The starting design was an antibody Fv modeled against a PadR family transcriptional regulator from Erysipelotrichales.

Target sequence: MIVNDRFFKFEMLILAILSQHDASSEELLASLQSQNILNIKEGQLLTSLYFFLESHLISKYDMYDDIYYHIEKSGLVRLDTLKRQYQQTTEAIEVILNHEK

Starting design: VH: DVQLQESGPSLVKPSQTLSLTCSVTGDTRNSRYWSWIRKFPGNRLEYMGYVDRDDDTYYNPSLKSRISITRDTSKNQYYLDLNSVTTEDTATYYCANNGPGYWGQGTLVTVSA VL: DIVLTQSPATLSVTPGNSVSLSCRASQSVSNKLHWYQQKSHESPRLLIKFATKSMSGIPSRFSGSGSGTDFTLSINSVETEDFGMYFCQQSKEEPLTFGGGTKLEIK

Predicted starting complex, target first:
């Protein structure tokens, strides 16, 4: 079942992949699309990468005549913040869905 | 467009330190890794290591105690120091940018007494 | 270290014939395998990146195939300018390693 992509923060997932290794936009897209529940389009990915570059959360460099992205310290801080927000959102949703205290 | 040029001595005596310079020209805005690679007689290639934009280094374990790679951003240069050389260090030395994508011309260094 | 074994060590060919050069990795490198050409007195030149992707300006007679551990560089209709050394190189793990090379020479 494909989950609604509005629930997932693609920003968090892109930064999470880059926290594990540098990657090209092609490699990022492939990694995200390999998760059958995610429905990311290339345009959404490129838009996020532009914002990350402008915000200095990531940097780019040439490798084998292709563009690769590297997560910076500020990007790692942002990722940690996004992970905490995701956890809080998930807990709130579980409370509402399960009618718990 | 990045161009790389190696310079330094062509002859070094055993037990000395081999020191080479790589001069980088052109557009370096997307450069992140500055590497050294050597080619031995008999065509064997060895990746020696790199220094990156954050001045972090990687050295091939085969060379770890003998190698130092550094850079001077104000001069657009980076350097190889290889300590305690032997005749087995005779090779053509190449600098390379962003992995082994763009290579310099290469400089032959002979180690002999 | 990941060992890359290239075969044959020397390949003699008459211009106009086609050849295949082999590179085998000691463990999977996925698609992170690259092919270089080095002619006498020149620096290595990247031909094929990521197993199958030709660099800009490389003649169409060069092509790469394979994934995982077994890789092939194919040259259709060899020309006289193609003679020289060919190396594979993996970028899956540090240290980056090169194959021992295949010498392509005129028969």
């Amino acid at each position: 079942m494909i989950v609604n992509d509005r629930f997932f923060k693609f920003e968090m997932l892109i930064l999470a992949i880059l926290s594990q290794h540098d990657a090209s936009s092609e490699e990022l897209l492939a990694s995200l699309q390999s998760q059958n529940i995610l429905n990311i389009k290339e345009g959404q990915l490129l838009t996020s990468l532009y914002f990350f570059l402008e915000s200095h959360l990531i940097s780019k460099y040439d490798m084998y005549d292709d563009i690769y992205y590297h997560i910076e310290k500020s990007g790692l801080v942002r990722l940690d913040t996004l992970k905490r927000q995701y956890q809080q959102t998930t807990e709130a949703i579980e409370v509402i869905l399960n009618h718990e205290k | 467009d990045v161009q790389l040029q190696e310079s330094g001595p062509s002859l070094v005596k055993p037990s000395q330190t081999l020191s080479l310079t790589c001069s980088v020209t052109g557009d370096t805005r997307n450069s992140r890794y500055w590497s050294w690679i050597r080619k031995f007689p008999g065509n064997r290639l060895e990746y020696m290591g790199y220094v990156d934009r954050d001045d972090d280094t990687y050295y091939n374990p085969s060379l770890k105690s003998r190698i130092s790679i550094t850079r001077d951003t104000s001069k657009n240069q980076y350097y190889l120091d290889l300590n305690s050389v032997t005749t087995e260090d005779t090779a053509t030395y190449y600098c390379a940018n962003n992995g082994p994508g763009y290579w310099g011309q290469g400089t032959l260094v002979t180690v002999s007494a | 270290d990941i060992v890359l074994t290239q075969s044959p060590a020397t390949l003699s060919v008459t211009p106009g014939n086609s050849v295949s050069l082999s590179c085998r990795a000691s463990q999977s490198v996925s698609n992170k395998l690259h092919w270089y050409q080095q002619k006498s007195h020149e620096s290595p030149r990247l031909l094929i990146k990521f197993a199958t992707k030709s660099m800009s300006g490389i003649p169409s007679r060069f092509s790469g195939s394979g994934s995982g551990t077994d890789f092939t560089l194919s040259i259709n209709s060899v020309e006289t300018e193609d003679f020289g050394m060919y190396f594979c190189q993996q970028s899956k793990e540090e240290p980056l390693t090169f194959g021992g090379g295949t010498k392509l020479e005129i028969k």

The structures were computed, not measured, so every effect on binding described here is a prediction. Residues are numbered sequentially along each chain, and antibody residues are marked heavy or light.

The Fv sat over two target strands and the loop joining them. Target Tyr64, in that loop, lay among heavy Pro100 and light His34, Leu46, Lys49, Phe50 and Ser91, and hydrogen-bonded to light Gln89. Heavy Asn30, Arg32 and Tyr33 covered target Tyr61 and its neighbors, while light Lys53 formed a salt bridge with Glu26 on a target helix.

## Step 1: heavy Thr28Ser

Heavy Thr28, in CDR-H1, had no stable contact with the target. Trimming it to serine improved predicted binding, and this became the working design. Ser28 made no contact either, but heavy Arg53 gained a hydrogen bond to the target Lys60 backbone, and heavy Asn98 traded its bond to the target Asp62 backbone for bonds to those of Met63 and Tyr64. The loops may have settled differently.

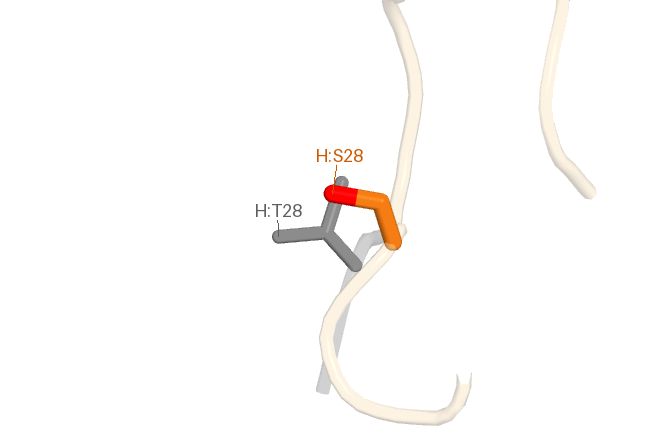
Heavy Thr28Ser, with the old side chain in gray and the new in orange; target residues, blue in close-ups, are too distant to appear here. Each close-up shows one of several predicted models, with close polar atoms joined by dashes; a bond that most other predictions lack is treated as absent in the text.

## Step 2: heavy Tyr33Phe

This substitution removed the hydroxyl from a CDR-H1 ring that rested against target Tyr61 and Met63. Predicted binding was essentially unchanged, and the tyrosine stayed. Phenylalanine kept both contacts, suggesting that the hydroxyl added little.

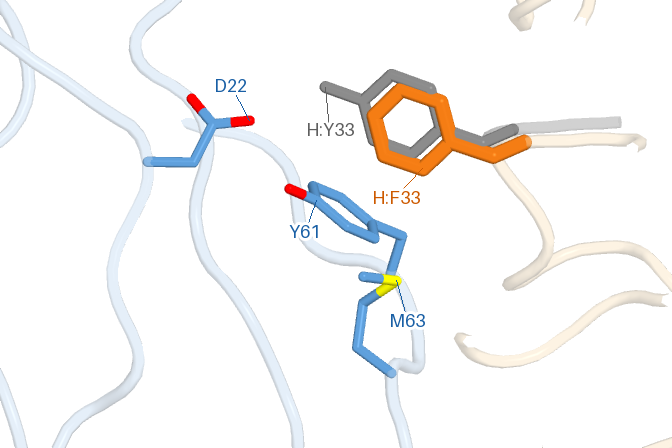
Heavy Tyr33Phe with target Asp22, Tyr61 and Met63.

## Step 3: heavy Gly101Ala

Heavy Gly101, in CDR-H3, made no lasting target contact. With alanine there, predicted binding improved, and the substitution was carried forward. The new methyl only grazed target Tyr64, but neighboring heavy Tyr102 now lay against target Asp65. Alanine restricts the backbone more than glycine and may have steadied the loop.

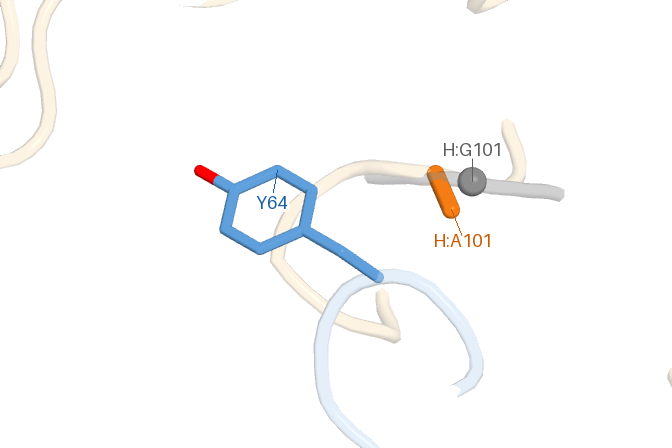
Heavy Gly101Ala beside target Tyr64.

## Step 4: heavy Arg29Asp and Asn30Lys

Two CDR-H1 residues changed together. Arg29 had no steady target partner, while Asn30 touched target Asp62 and shared a backbone-to-backbone hydrogen bond with it. The pair improved predicted binding, and both joined the working design. Asp29 remained out of contact and Lys30 did what the asparagine had done, so the contacts did not explain the gain. A lysine near Asp62 is electrostatically plausible, but neither substitution was tested alone.

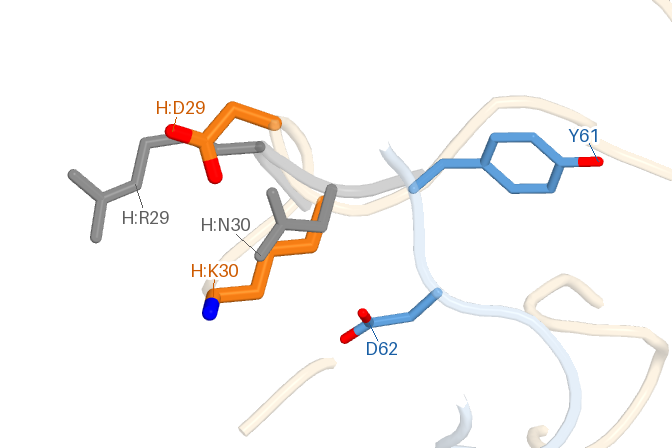
Heavy Arg29Asp and Asn30Lys with target Tyr61 and Asp62.

## Step 5: heavy Pro100Asp

Heavy Pro100, in CDR-H3, lay against target Tyr64. Aspartate in its place sharply reduced predicted binding and was dropped. It made no stable contact, and the light Lys49 salt bridge to target Asp66 disappeared, along with contacts from heavy Tyr33 to target Met63 and heavy Tyr102 to target Asp65. A carboxylate was probably a poor substitute for a nonpolar ring, especially by an acidic loop.

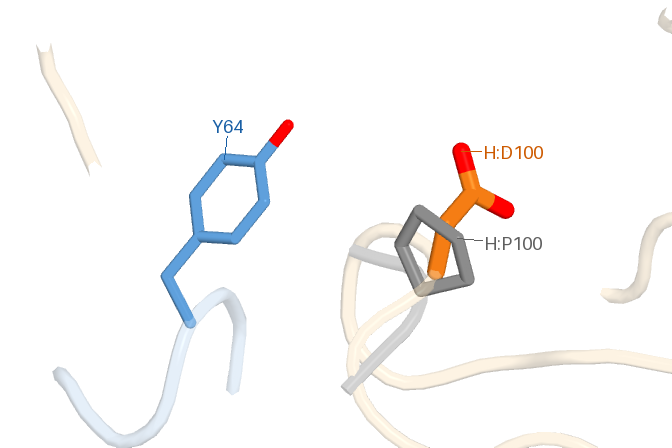
Heavy Pro100Asp beside target Tyr64.

## Step 6: heavy Gly99Asn

Heavy Gly99, also in CDR-H3, hydrogen-bonded to target Tyr64 through its backbone. Predicted binding was greatly reduced with asparagine, so glycine remained. That bond survived, and salt bridges formed from heavy Lys30 to target Asp62 and heavy Arg32 to target Glu72. However, heavy Asn98 lost contacts with target Asp62 and Met63, and heavy Tyr33 left Met63. The added side chain seemed to disturb the fit nearby.

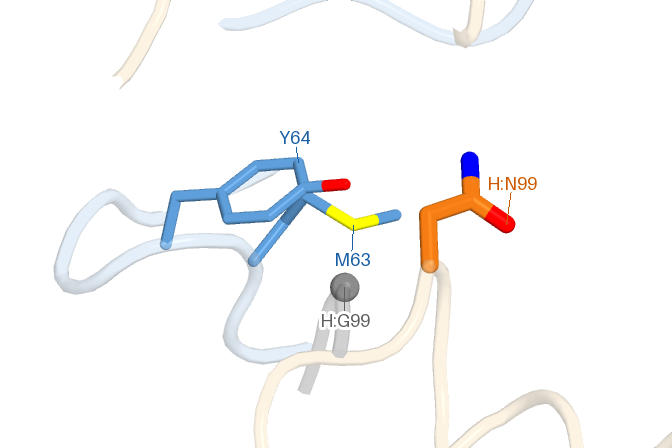
Heavy Gly99Asn with target Met63 and Tyr64.

## Step 7: heavy Tyr33His

By now heavy Tyr33 hydrogen-bonded to target Asp22 as well as touching Tyr61 and Met63. Histidine left predicted binding about the same and was not adopted. The smaller ring kept only the Tyr61 contact, which suggested that the other two were dispensable here.

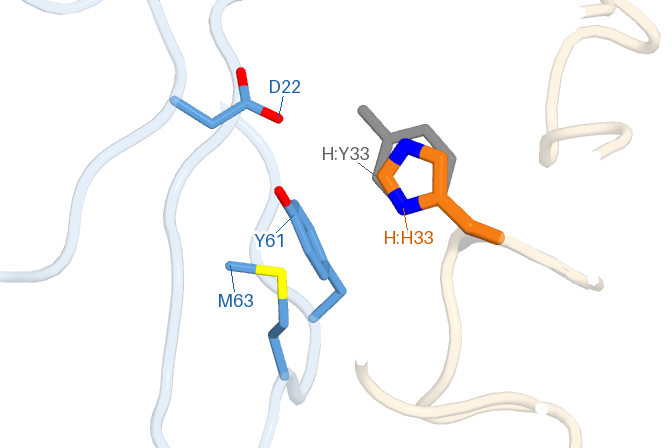
Heavy Tyr33His with target Asp22, Tyr61 and Met63.

## Step 8: heavy Pro100Ala

Alanine replaced the proline that rested on target Tyr64. Predicted binding was reduced, though less than with aspartate, and the working design stood. Ala100 only brushed Tyr64. It was nonpolar, but probably lacked both the surface and the rigidity of proline.

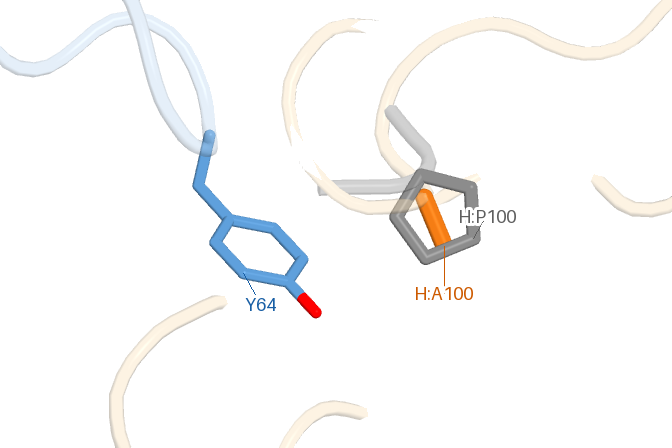
Heavy Pro100Ala beside target Tyr64.

## Step 9: heavy Pro100Ser and light Phe50Ile

Both original residues touched target Tyr64, and light Phe50, in CDR-L2, also met target Tyr68. Together the substitutions greatly reduced predicted binding, and neither was kept. Ser100 had no steady contact, and Ile50 only skimmed Tyr68. Tyr64 lost light Gln89 and Ser91 while gaining a hydrogen bond to light His34 and contact with light Met55. Removing two walls of its pocket probably let it shift, though the share due to each was unclear.

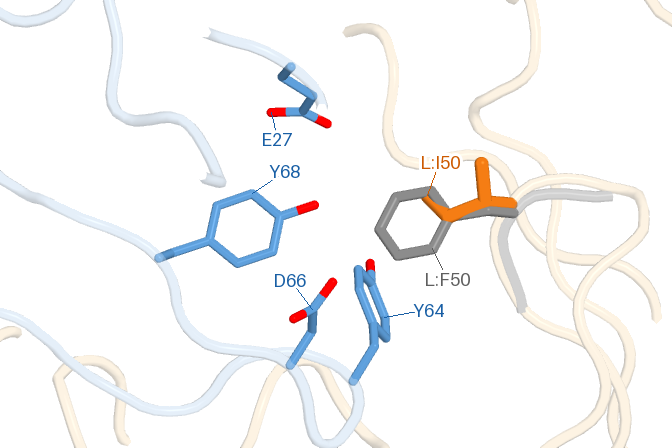
Light Phe50Ile with target Glu27, Tyr64, Asp66 and Tyr68.

## Step 10: heavy Ser31Asp and Gly99Asn

Heavy Ser31, in CDR-H1, made only glancing contact with target Tyr61, and Gly99 had its backbone bond to target Tyr64. This combination reduced predicted binding and was set aside. Asp31 still just grazed Tyr61. Asn99 kept the backbone bond and pressed against target Met63, which heavy Tyr33 no longer reached. The loss was milder than with Gly99Asn alone, but the contacts gave no clear reason why.

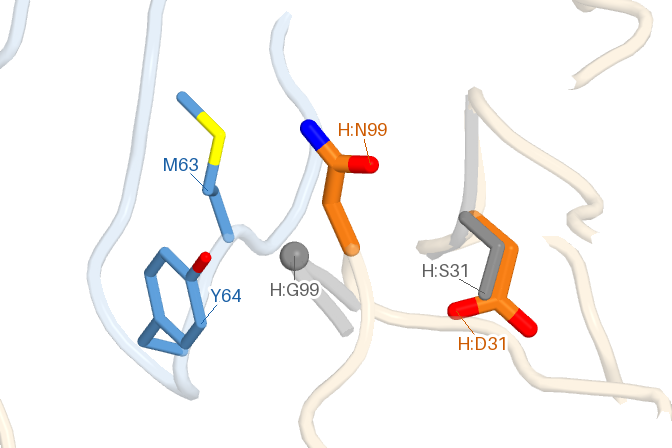
Heavy Ser31Asp and Gly99Asn with target Met63 and Tyr64.

## Step 11: heavy Arg32Tyr

Heavy Arg32, in CDR-H1, lay across target Tyr61 and His70 and hydrogen-bonded to the histidine. Tyrosine reduced predicted binding, so arginine stayed. All those contacts persisted, leaving the loss unexplained by them. The missing positive charge may have mattered, with target Asp22 and Glu72 nearby.

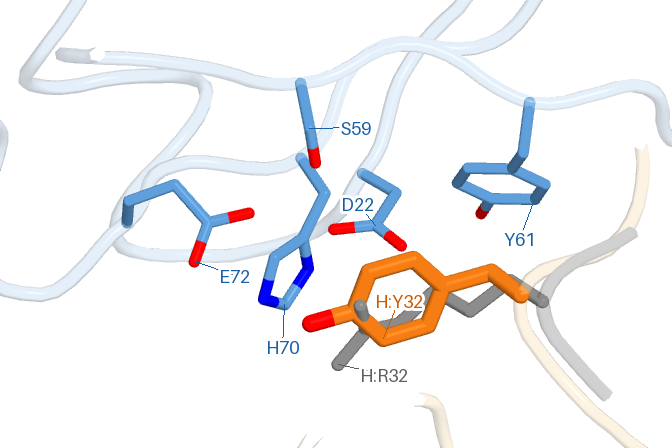
Heavy Arg32Tyr with target Asp22, Ser59, Tyr61, His70 and Glu72.

## Step 12: light Phe50Trp

This step enlarged the ring that touched target Tyr64 and Tyr68. Predicted binding was effectively unchanged, and phenylalanine was retained. Tryptophan kept both contacts and added a hydrogen bond to target Asp66. There seemed to be room for it, but little to gain from the extra bond.

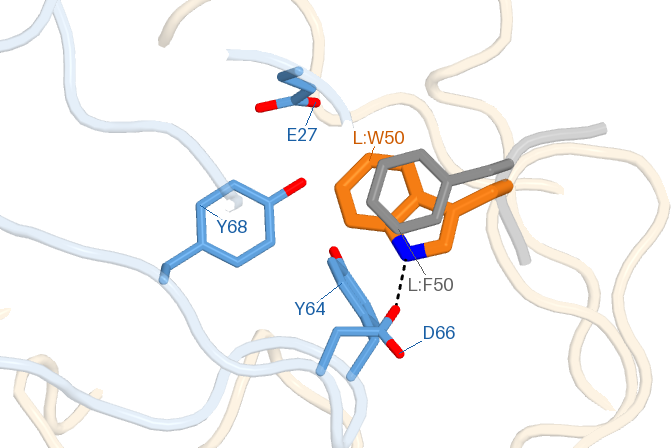
Light Phe50Trp with target Glu27, Tyr64, Asp66 and Tyr68.

## Step 13: heavy Tyr33Arg and Gly99Arg

Arginines replaced heavy Tyr33, which contacted target Asp22, Tyr61 and Met63, and heavy Gly99, with its backbone bond to target Tyr64. Predicted binding was severely reduced, and both were discarded. The complex could not be modeled reliably enough to read new contacts. Crowding at position 99 would fit the asparagine results, but either arginine could have contributed.

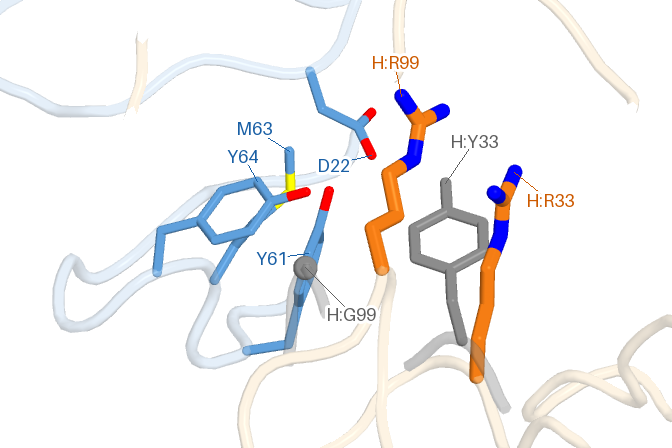
Heavy Tyr33Arg and Gly99Arg with target Asp22, Tyr61, Met63 and Tyr64.

## Step 14: heavy Arg32Leu

Leucine replaced the arginine that covered target Tyr61 and hydrogen-bonded to target His70. The reduction in predicted binding was large, and the working design stood. Leu32 touched both residues but could not form the bond. Heavy Tyr33 also lost target Met63, and heavy Arg53 lost the target Lys60 backbone. Since tyrosine had kept the His70 bond and cost less, both hydrogen bonding and charge probably counted here.

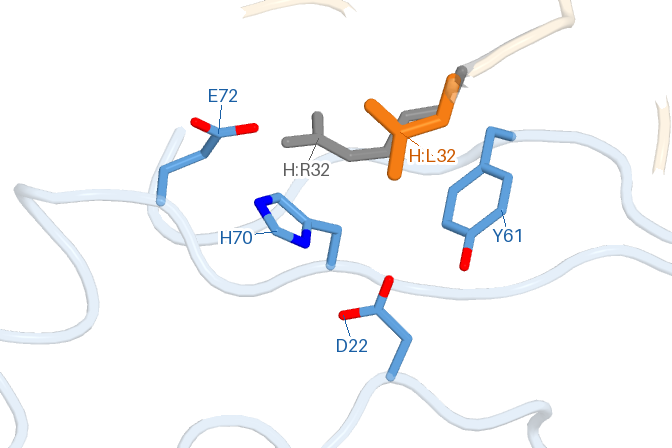
Heavy Arg32Leu with target Asp22, Tyr61, His70 and Glu72.

## Step 15: heavy Gly99Phe

An aromatic ring was added at the glycine whose backbone bonded to target Tyr64. Predicted binding was strongly reduced, and the substitution was dropped. Phe99 kept that bond and lay against target Met63 and Tyr64, while heavy Lys30 gained a salt bridge to target Asp62. But heavy Asn98 lost its bonds to the target Met63 and Tyr64 backbones and moved toward Tyr61 and Asp62. The new contacts apparently could not make up for that rearrangement.

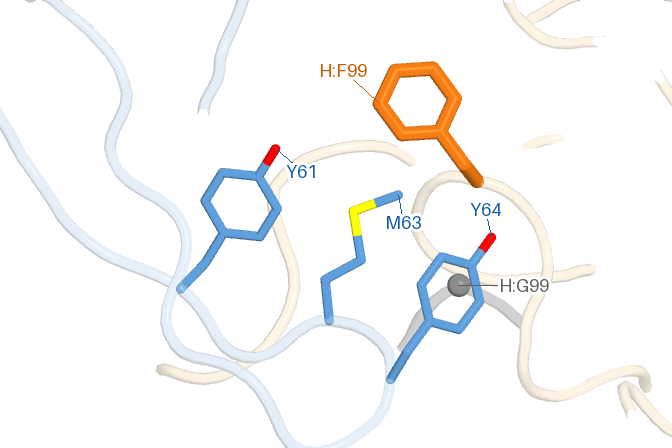
Heavy Gly99Phe with target Tyr61, Met63 and Tyr64.

## Step 16: light Lys53Asn

Light Lys53, in CDR-L2, formed the salt bridge with target Glu26. With asparagine, predicted binding was much the same, and lysine stayed. Asn53 had no stable contact, and heavy Lys30 no longer rested against target Asp62. The bridge probably contributed little, as is common where water competes for the charges.

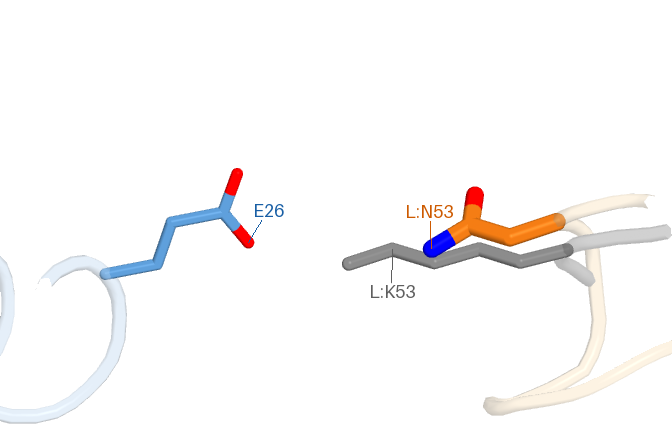
Light Lys53Asn beside target Glu26.

## Step 17: heavy Gly99Val

Valine put a short, branched side chain on the residue whose backbone bonded to target Tyr64. It greatly reduced predicted binding and was not kept. That bond held, and heavy Arg32 gained a salt bridge to target Glu72. Heavy Asn98, however, switched its bond from the target Met63 backbone to that of Asp62, heavy Tyr33 lost Met63, and heavy Arg53 lost target Lys60. With polar, aromatic and branched replacements all unfavorable, the position likely needed glycine's small size or backbone freedom.

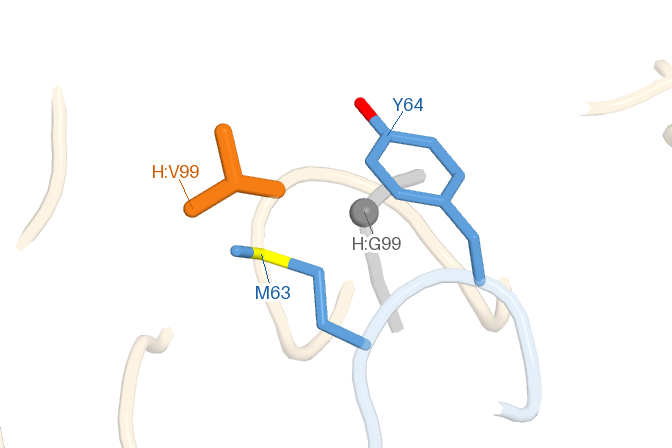
Heavy Gly99Val with target Met63 and Tyr64.

## Step 18: light His34Trp

Light His34, in CDR-L1, lined the pocket around target Tyr64. Tryptophan reduced predicted binding, so histidine remained. Trp34 still touched Tyr64, and light Ser91 gained a hydrogen bond to it, but light Lys49 and Phe50 no longer lay against that ring, and Phe50 also lost target Tyr68. The larger side chain probably crowded the pocket.

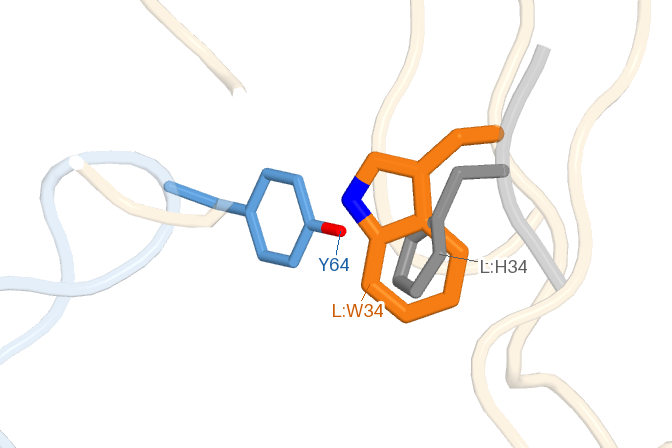
Light His34Trp beside target Tyr64.

## The resulting design

The best design was the one reached at step 4, carrying heavy Thr28Ser, Arg29Asp, Asn30Lys and Gly101Ala. Its predicted binding was much improved over the start, and its interface was modeled with moderate confidence.

Final design: VH: DVQLQESGPSLVKPSQTLSLTCSVTGDSDKSRYWSWIRKFPGNRLEYMGYVDRDDDTYYNPSLKSRISITRDTSKNQYYLDLNSVTTEDTATYYCANNGPAYWGQGTLVTVSA VL: DIVLTQSPATLSVTPGNSVSLSCRASQSVSNKLHWYQQKSHESPRLLIKFATKSMSGIPSRFSGSGSGTDFTLSINSVETEDFGMYFCQQSKEEPLTFGGGTKLEIK

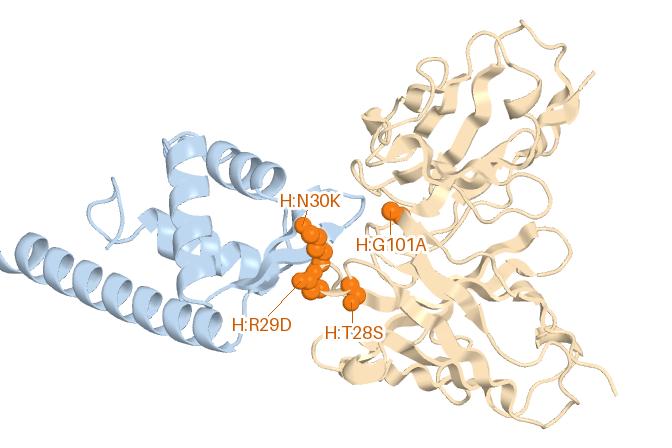
The whole final complex, with the target in pale blue, the binder in pale orange and side chains that differ from the start as orange spheres.

## What this target wants

The predictions favored a close-fitting pocket for target Tyr64, with proline at heavy 100, histidine over tryptophan at light 34, and either phenylalanine or tryptophan at light 50. They favored glycine at heavy 99, beside a heavy Asn98 that hydrogen-bonded along the target backbone from Met63 to Asp65. Over target Tyr61 and His70, the preference at heavy 32 was for arginine, with its charge and hydrogen bond, while heavy 33 accepted any of the three aromatic rings tried. The salt bridge from light Lys53 appeared optional.

The predicted gains came from beside these central contacts: serine at heavy 28, the aspartate and lysine pair at heavy 29 and 30, and alanine at heavy 101. The models argued against adding a side chain at heavy 99, replacing heavy Pro100 with a small or acidic residue, neutralizing heavy Arg32, or crowding target Tyr64, even when the change brought new contacts.